Designing a minibinder against an acyl-CoA thioesterase

A site made of an exposed strand edge, helices and loops poses a mixed chemical problem. Its backbone groups give up water when covered and need new hydrogen-bond partners, while its nonpolar and charged side chains call for different kinds of neighbor. The target here was such a site on an acyl-CoA thioesterase from an unclassified Chloroflexota bacterium, possibly one domain of the enzyme. All structures and outcomes below were computed by a predictive model, and none was tested experimentally.

Target sequence: MKLEALPRITASHLVKSIDLNHHGTLFAGRMAEWLVEAGFMTARQALNCTPDRLVCVRLHGMDFRKSVVGGETLVMEGRIAYVGRSSITVYVEAWPLRGENAVSTNGFVSFVHIMDERATPHGLEIEPPTEPEAKALWDLVVAERQRR

Starting binder, 66 residues: QVLFRITVFFLYRFDESEENRQISELEEQVEEKKAKVEPGSEVYDQLQSFYEAMVRMRRRQAELLN

The binder's strand paired with the target's backbone from V57 to F64, and its second helix lay alongside. Each variant was made from, and compared with, the working design, meaning the best so far. Target residues are labelled as such, and all others belong to the binder.

1. For the F4W+E42K variant, the interface with the target was predicted to bind far worse. On the strand, W4 kept its backbone pairing with target F64 and also reached target A28. On the helix, K42 lost the hydrogen bonds that glutamate had made to target T25 and S67, and nearby Q46 lost its bonds to target N21 and L26. Swapping an acceptor for a cationic donor plausibly upset this polar network, though the bulky tryptophan may have contributed.

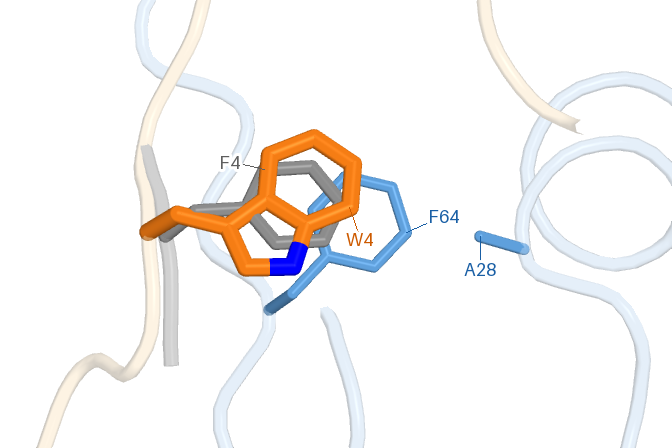
F4W beside target A28 and F64, with the old side chain gray, the new one orange and target residues blue. Here and below, any dashes link polar atoms that lie close in one sampled model; the discussion ignores those that don't recur across predictions.

2. Due to R5P+I6L+Q46L+Q61R, the predicted interaction was severely undermined. The binder could no longer be placed reliably, so its new contacts were unknown. The replacements removed R5's salt bridge to target D63, Q46's polar amide and the glutamine that bonded to the backbone of target C56. Proline also fits poorly in a paired strand, but no single cause could be identified.

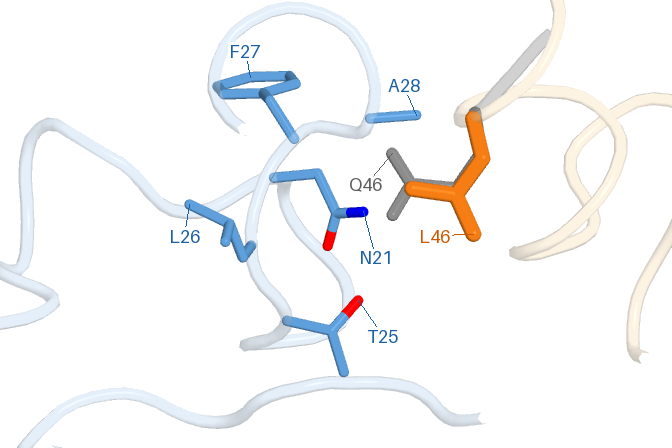
Q46L with target N21, T25, L26, F27 and A28.

3. Next came T7D+F14S, with which predicted binding improved. Strand residue 7 exchanged a hydrogen bond to the backbone of target G61 for a salt bridge with target R58, while still lying against target H60. Loop residue 14 had no persistent contact before or after. The new charge pair was a plausible, though not isolated, source of the gain. This became the working design.

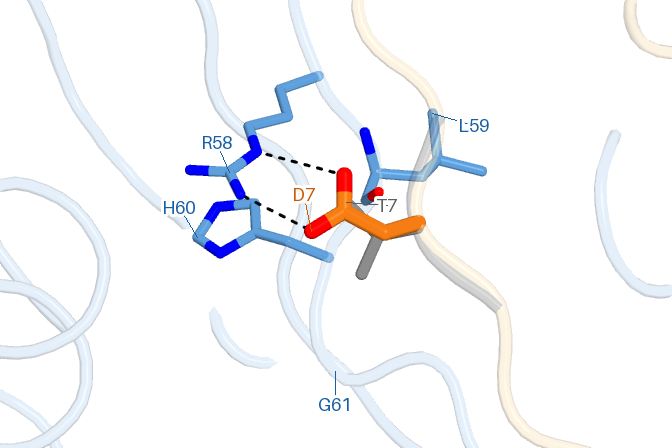
T7D with target R58, L59, H60 and G61.

4. Y12K+M57A greatly weakened predicted binding to the target. Y12, in the loop after the strand, had covered target V55, V57, V112 and I114 and bonded to the backbone of target A119, whereas lysine only grazed target E117. On the helix, alanine gave up M57's contact with target V36. Both replacements probably left nonpolar surface uncovered.

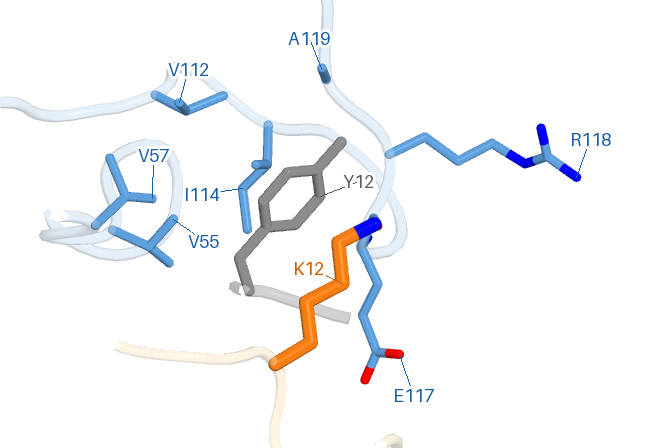
Y12K with target V55, V57, V112, I114 and A119.

5. For the L3M+L65K variant, the interface was predicted to bind about as before. M3 reproduced leucine's contacts with target F64, R65 and K66. At the helix end, K65 no longer touched target V55, and D7's salt bridge also disappeared, with little apparent cost. The working design stayed.

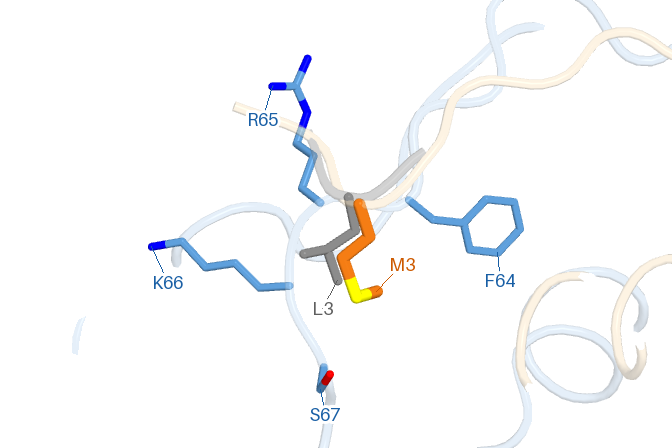
L3M with target F64, R65 and K66.

6. Due to I6M+F9R, the modelled interaction was reinforced, and both replacements were carried forward. M6 kept the backbone pairing with target M62. R9 lay against target R58 as phenylalanine had, but brought positive charge close to target R58 and R148, which would ordinarily be unfavorable. F10 gained contact with target L59 and S14 a backbone hydrogen bond to target E117, yet the contacts did not clearly explain the improvement.

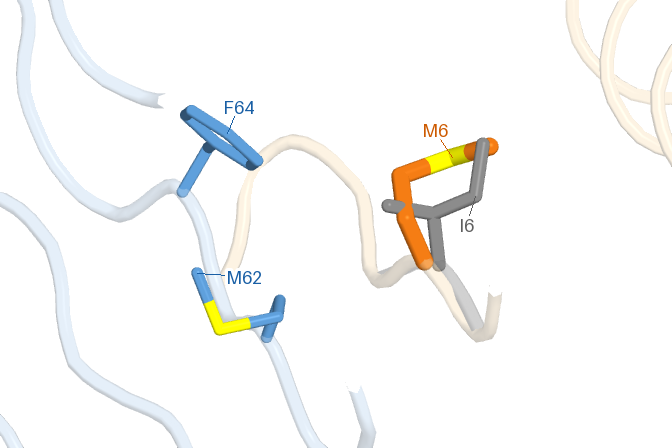
I6M with target M62 and F64.

7. With Q1S+L3N+D7E+N66D, predicted binding held. E7 preserved the salt bridge to target R58, so either acid could span that gap. N3 lost leucine's contact with target R65 but kept its backbone pairing, and the terminal residues hardly met the target. The variant was not adopted.

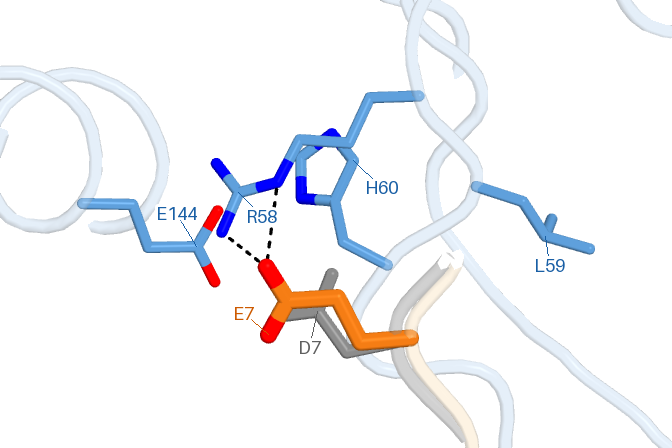
D7E with target R58, H60 and E144.

8. D7T+R56H left predicted binding essentially unchanged and was not kept. T7 traded the salt bridge for its earlier bond to the backbone of target G61, and on the helix H56 lost arginine's salt bridge to target E33. Neither charge pair seemed essential here, perhaps because water competes well for exposed charges. This tempered the explanation offered for variant 3.

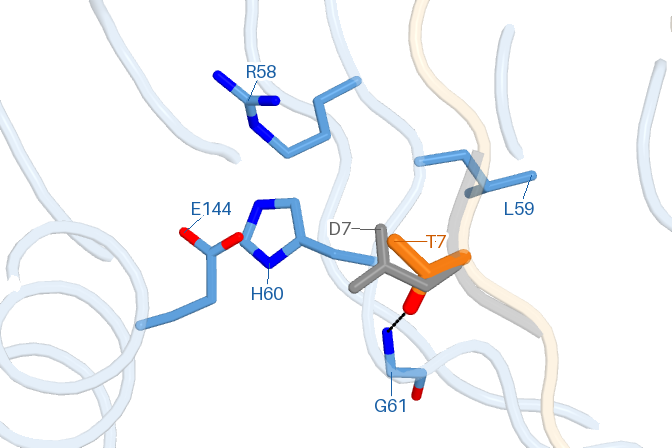
D7T with target R58, H60 and G61.

9. For the D7T+R9F+R13K+G40D variant, the interface was predicted to bind worse. F9 rested against target R58 and R148 without charge repulsion, K13 loosened arginine's contact with target E117, and residue 40 remained marginal. Since D7T had been tolerated in variant 8, the other replacements or their combination were likelier causes. Removing a like-charge contact did not guarantee a gain.

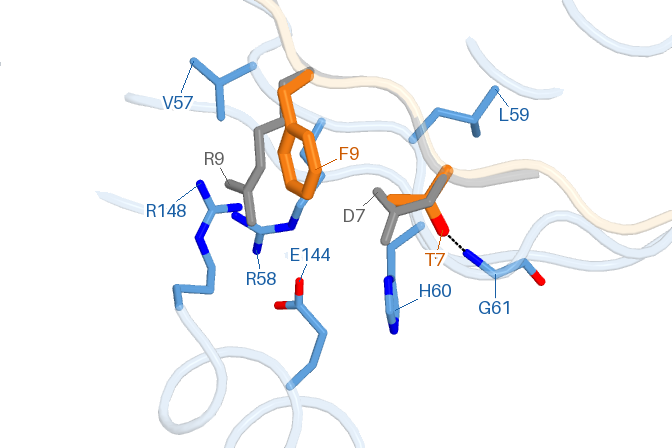
D7T and R9F with target R58, H60, G61 and R148.

10. Due to S17G+S49N+M57F+L64R, the predicted interaction was reinforced. On the second helix, N49 kept serine's bond to the backbone of target G29, added one to target A28 and touched target F27. F57 extended methionine's contact with target V36 to target C56. R64 donated hydrogen bonds to the backbone of target P51 and L54, which leucine could not do. Residue 17, in the first helix, stayed off the interface. The added packing and backbone bonds probably shared the credit, and this became the working design.

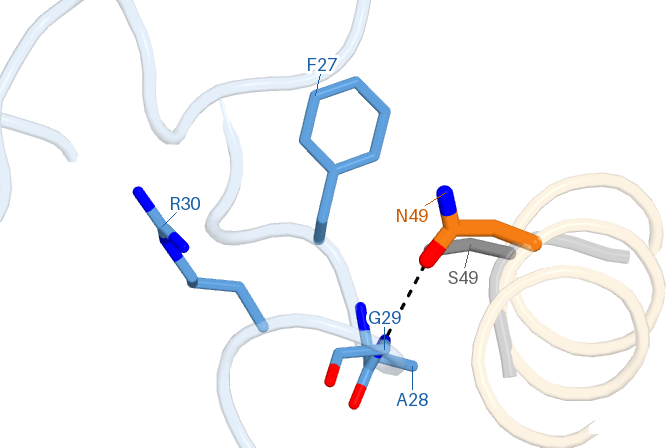
S49N with target F27, A28, G29 and R30.

11. Q46N+N66Y came next, and predicted binding held. The shorter amide at 46 retained the bond to the backbone of target A28, though it lost target L26 and F27. Terminal Y66 settled against target E117. An amide of either length appeared workable, unless tyrosine offset a loss. Neither replacement was kept.

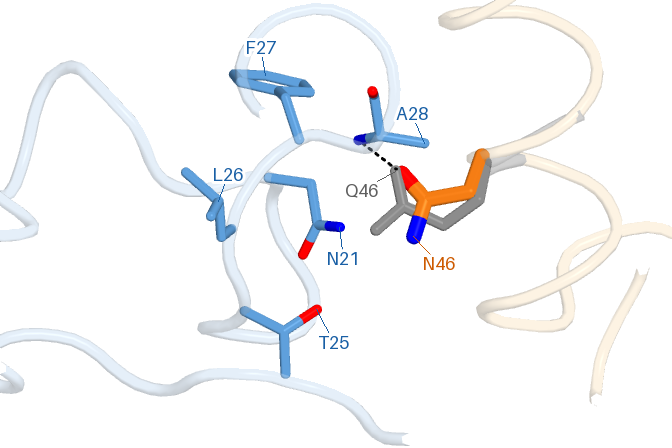
Q46N with target L26, F27 and A28.

12. M6I+F50E greatly weakened modelled binding. F50 had sat between target A32 and F64, and glutamate left both to bond with the backbone of target A28. Putting a carboxylate in this nonpolar recess was the likely problem. I6 kept its backbone pairing, but it undid part of variant 6 and may have added to the loss.

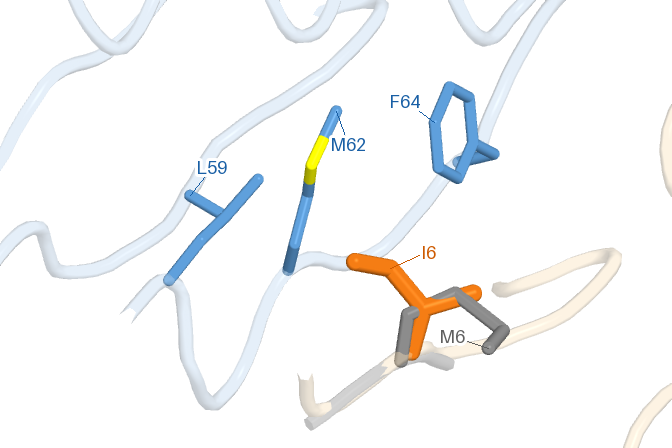
M6I with target L59, M62 and F64.

13. For the M6N+Q46L variant, the interface was predicted to bind far worse. N6 still paired with target M62. L46 touched target A28 but could not make glutamine's hydrogen bonds to the backbone of target L26 and A28. Covering backbone polar groups without satisfying them is usually costly, although the polar residue at 6 could also have hurt.

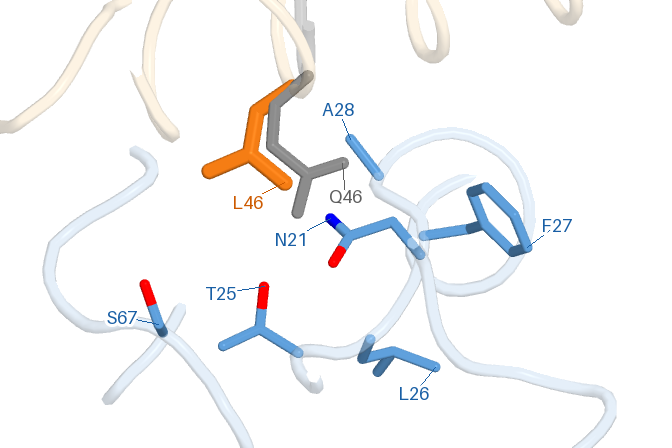
Q46L with target L26, F27 and A28.

14. Due to V2N+Q46V, the predicted interaction was badly undermined. Near the binder's N-terminus, N2 only brushed target D63 and R65, against which valine had rested. V46 made no hydrogen bonds and scarcely reached the target. The result again suggested a need for an amide at 46, without isolating it.

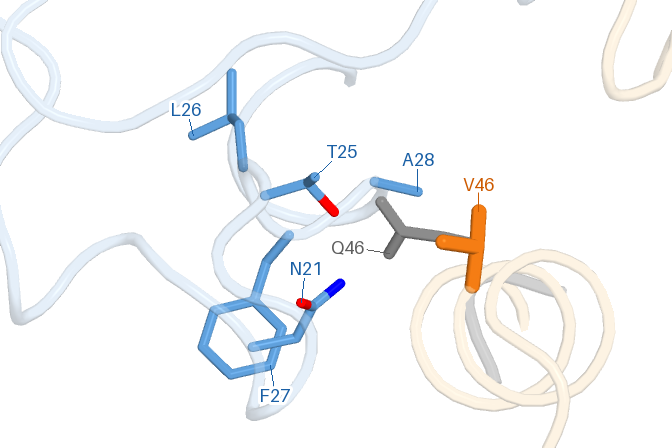
Q46V with target N21, L26, F27 and A28.

15. With F4I+R13H, computed binding held. I4 kept both the backbone pairing and the side-chain contact with target F64, and H13 lay against target E117 as arginine had. Position 4 apparently did not require an aromatic ring. The working design stayed.

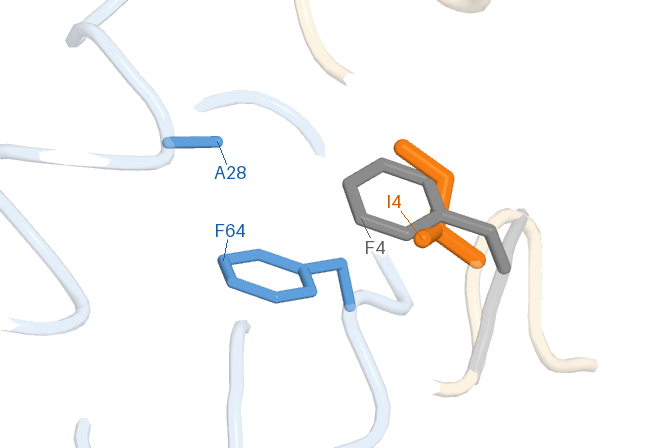
F4I with target A28 and F64.

16. Q1D+F50L left predicted binding about the same and was not adopted. L50 kept contact with target F64 and shifted from target A32 to A28, while residue 1 remained peripheral. Set beside variant 12, this suggested that nonpolar character mattered more at 50 than the ring itself.

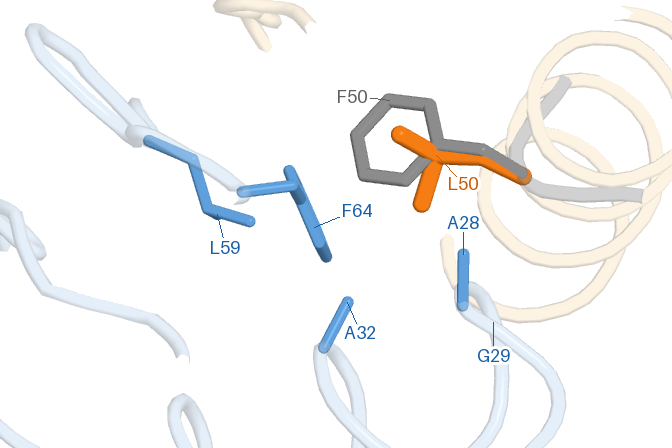
F50L with target A28, A32 and F64.

17. For the R9M+E42D+Q46E+F50I variant, the interface was predicted to bind far worse. The shorter D42 bonded to target H23 but lost target T25 and S67. E46 bonded to target N21 and A28 but lost the backbone of target L26, as might be expected of a carboxylate that cannot donate. M9 stayed against target R58, and I50 touched target A28, G29, A32 and F64. The disturbed polar network was a plausible cause, though the β-branched I50, less suited to a helix, or the loss of R9 could have contributed.

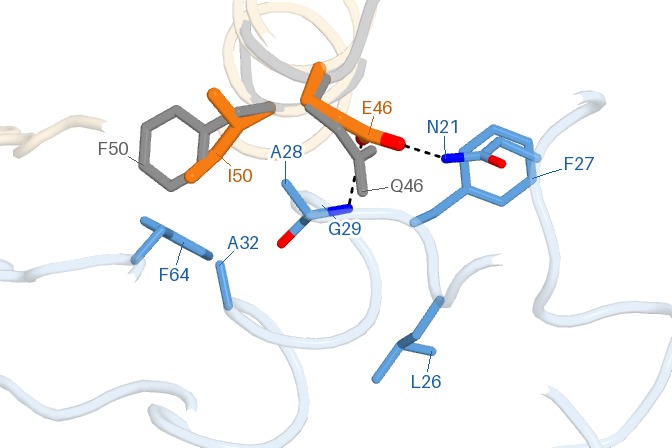
Q46E and F50I with target N21, L26, A28, A32 and F64.

18. Due to F4I+R5Y+Y12D+R13K, the modelled interaction was undermined. D12 retained only target V55 from tyrosine's broad footprint, and K13 scarcely reached target E117. Y5 lost the salt bridge to target D63, and L3 and I4 lost their backbone pairing with target F64. F4I had been tolerated in variant 15, so the uncovered nonpolar patch and the replacement of R5 were likelier explanations.

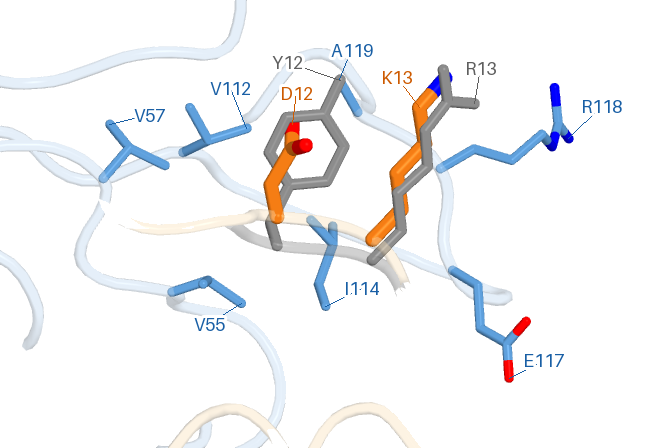
Y12D and R13K with target V55, V57, V112, I114 and E117.

19. Then came M6N+R13T, with which predicted binding worsened. N6 kept the backbone pairing with target M62, while T13 lost contact with target E117. Asparagine's weaker preference for strands may also have mattered. The loss was smaller than with M6N+Q46L, consistent with a separate penalty from leucine at 46.

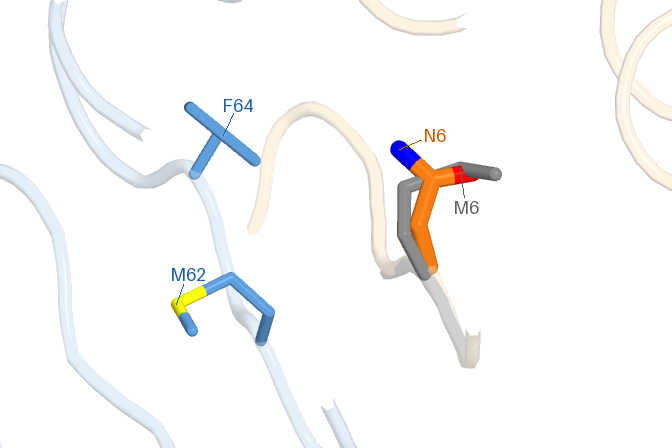
M6N with target M62 and F64.

The best design overall was variant 10, carrying I6M+T7D+F9R+F14S+S17G+S49N+M57F+L64R. It was predicted to bind far better than the starting binder, and its interface was modelled with confidence.

Final sequence: QVLFRMDVRFLYRSDEGEENRQISELEEQVEEKKAKVEPGSEVYDQLQNFYEAMVRFRRRQAERLN

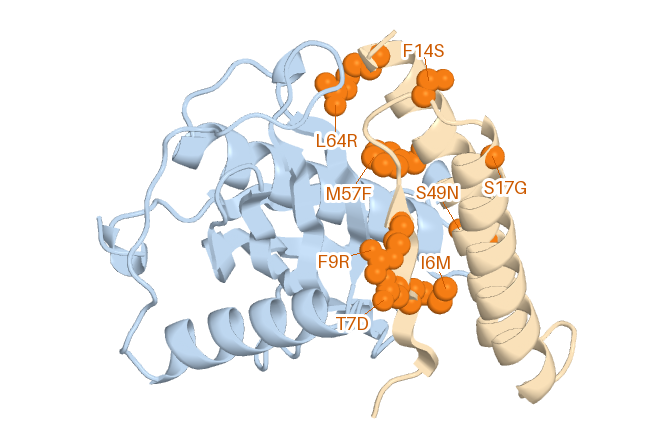
The final complex, with the target pale blue, the binder pale orange and side chains that differ from the start as orange spheres.

For this target, the predictions favored an unbroken binder strand paired with target V57 through F64, flanked by nonpolar packing. That meant tyrosine at 12 over the target's valines and I114, phenylalanine or leucine at 50 against target F64, and phenylalanine or isoleucine at 4. Phenylalanine at 57, methionine at 6 and arginine at 9 each arrived in a predicted improvement, although their individual effects were never separated.

The predictions also favored polar side chains with the right reach: glutamate at 42 for target T25 and S67, an amide at 46 and asparagine at 49 for the target backbone around A28, and arginine at 64 for the backbone of target P51 and L54. The termini and the salt bridges from 7 and 56 were more forgiving. The choices to avoid, all judged from combined replacements, were proline in the strand, asparagine at 6, charge at 12 or 50, lysine or aspartate at 42, and nonpolar or acidic side chains at 46.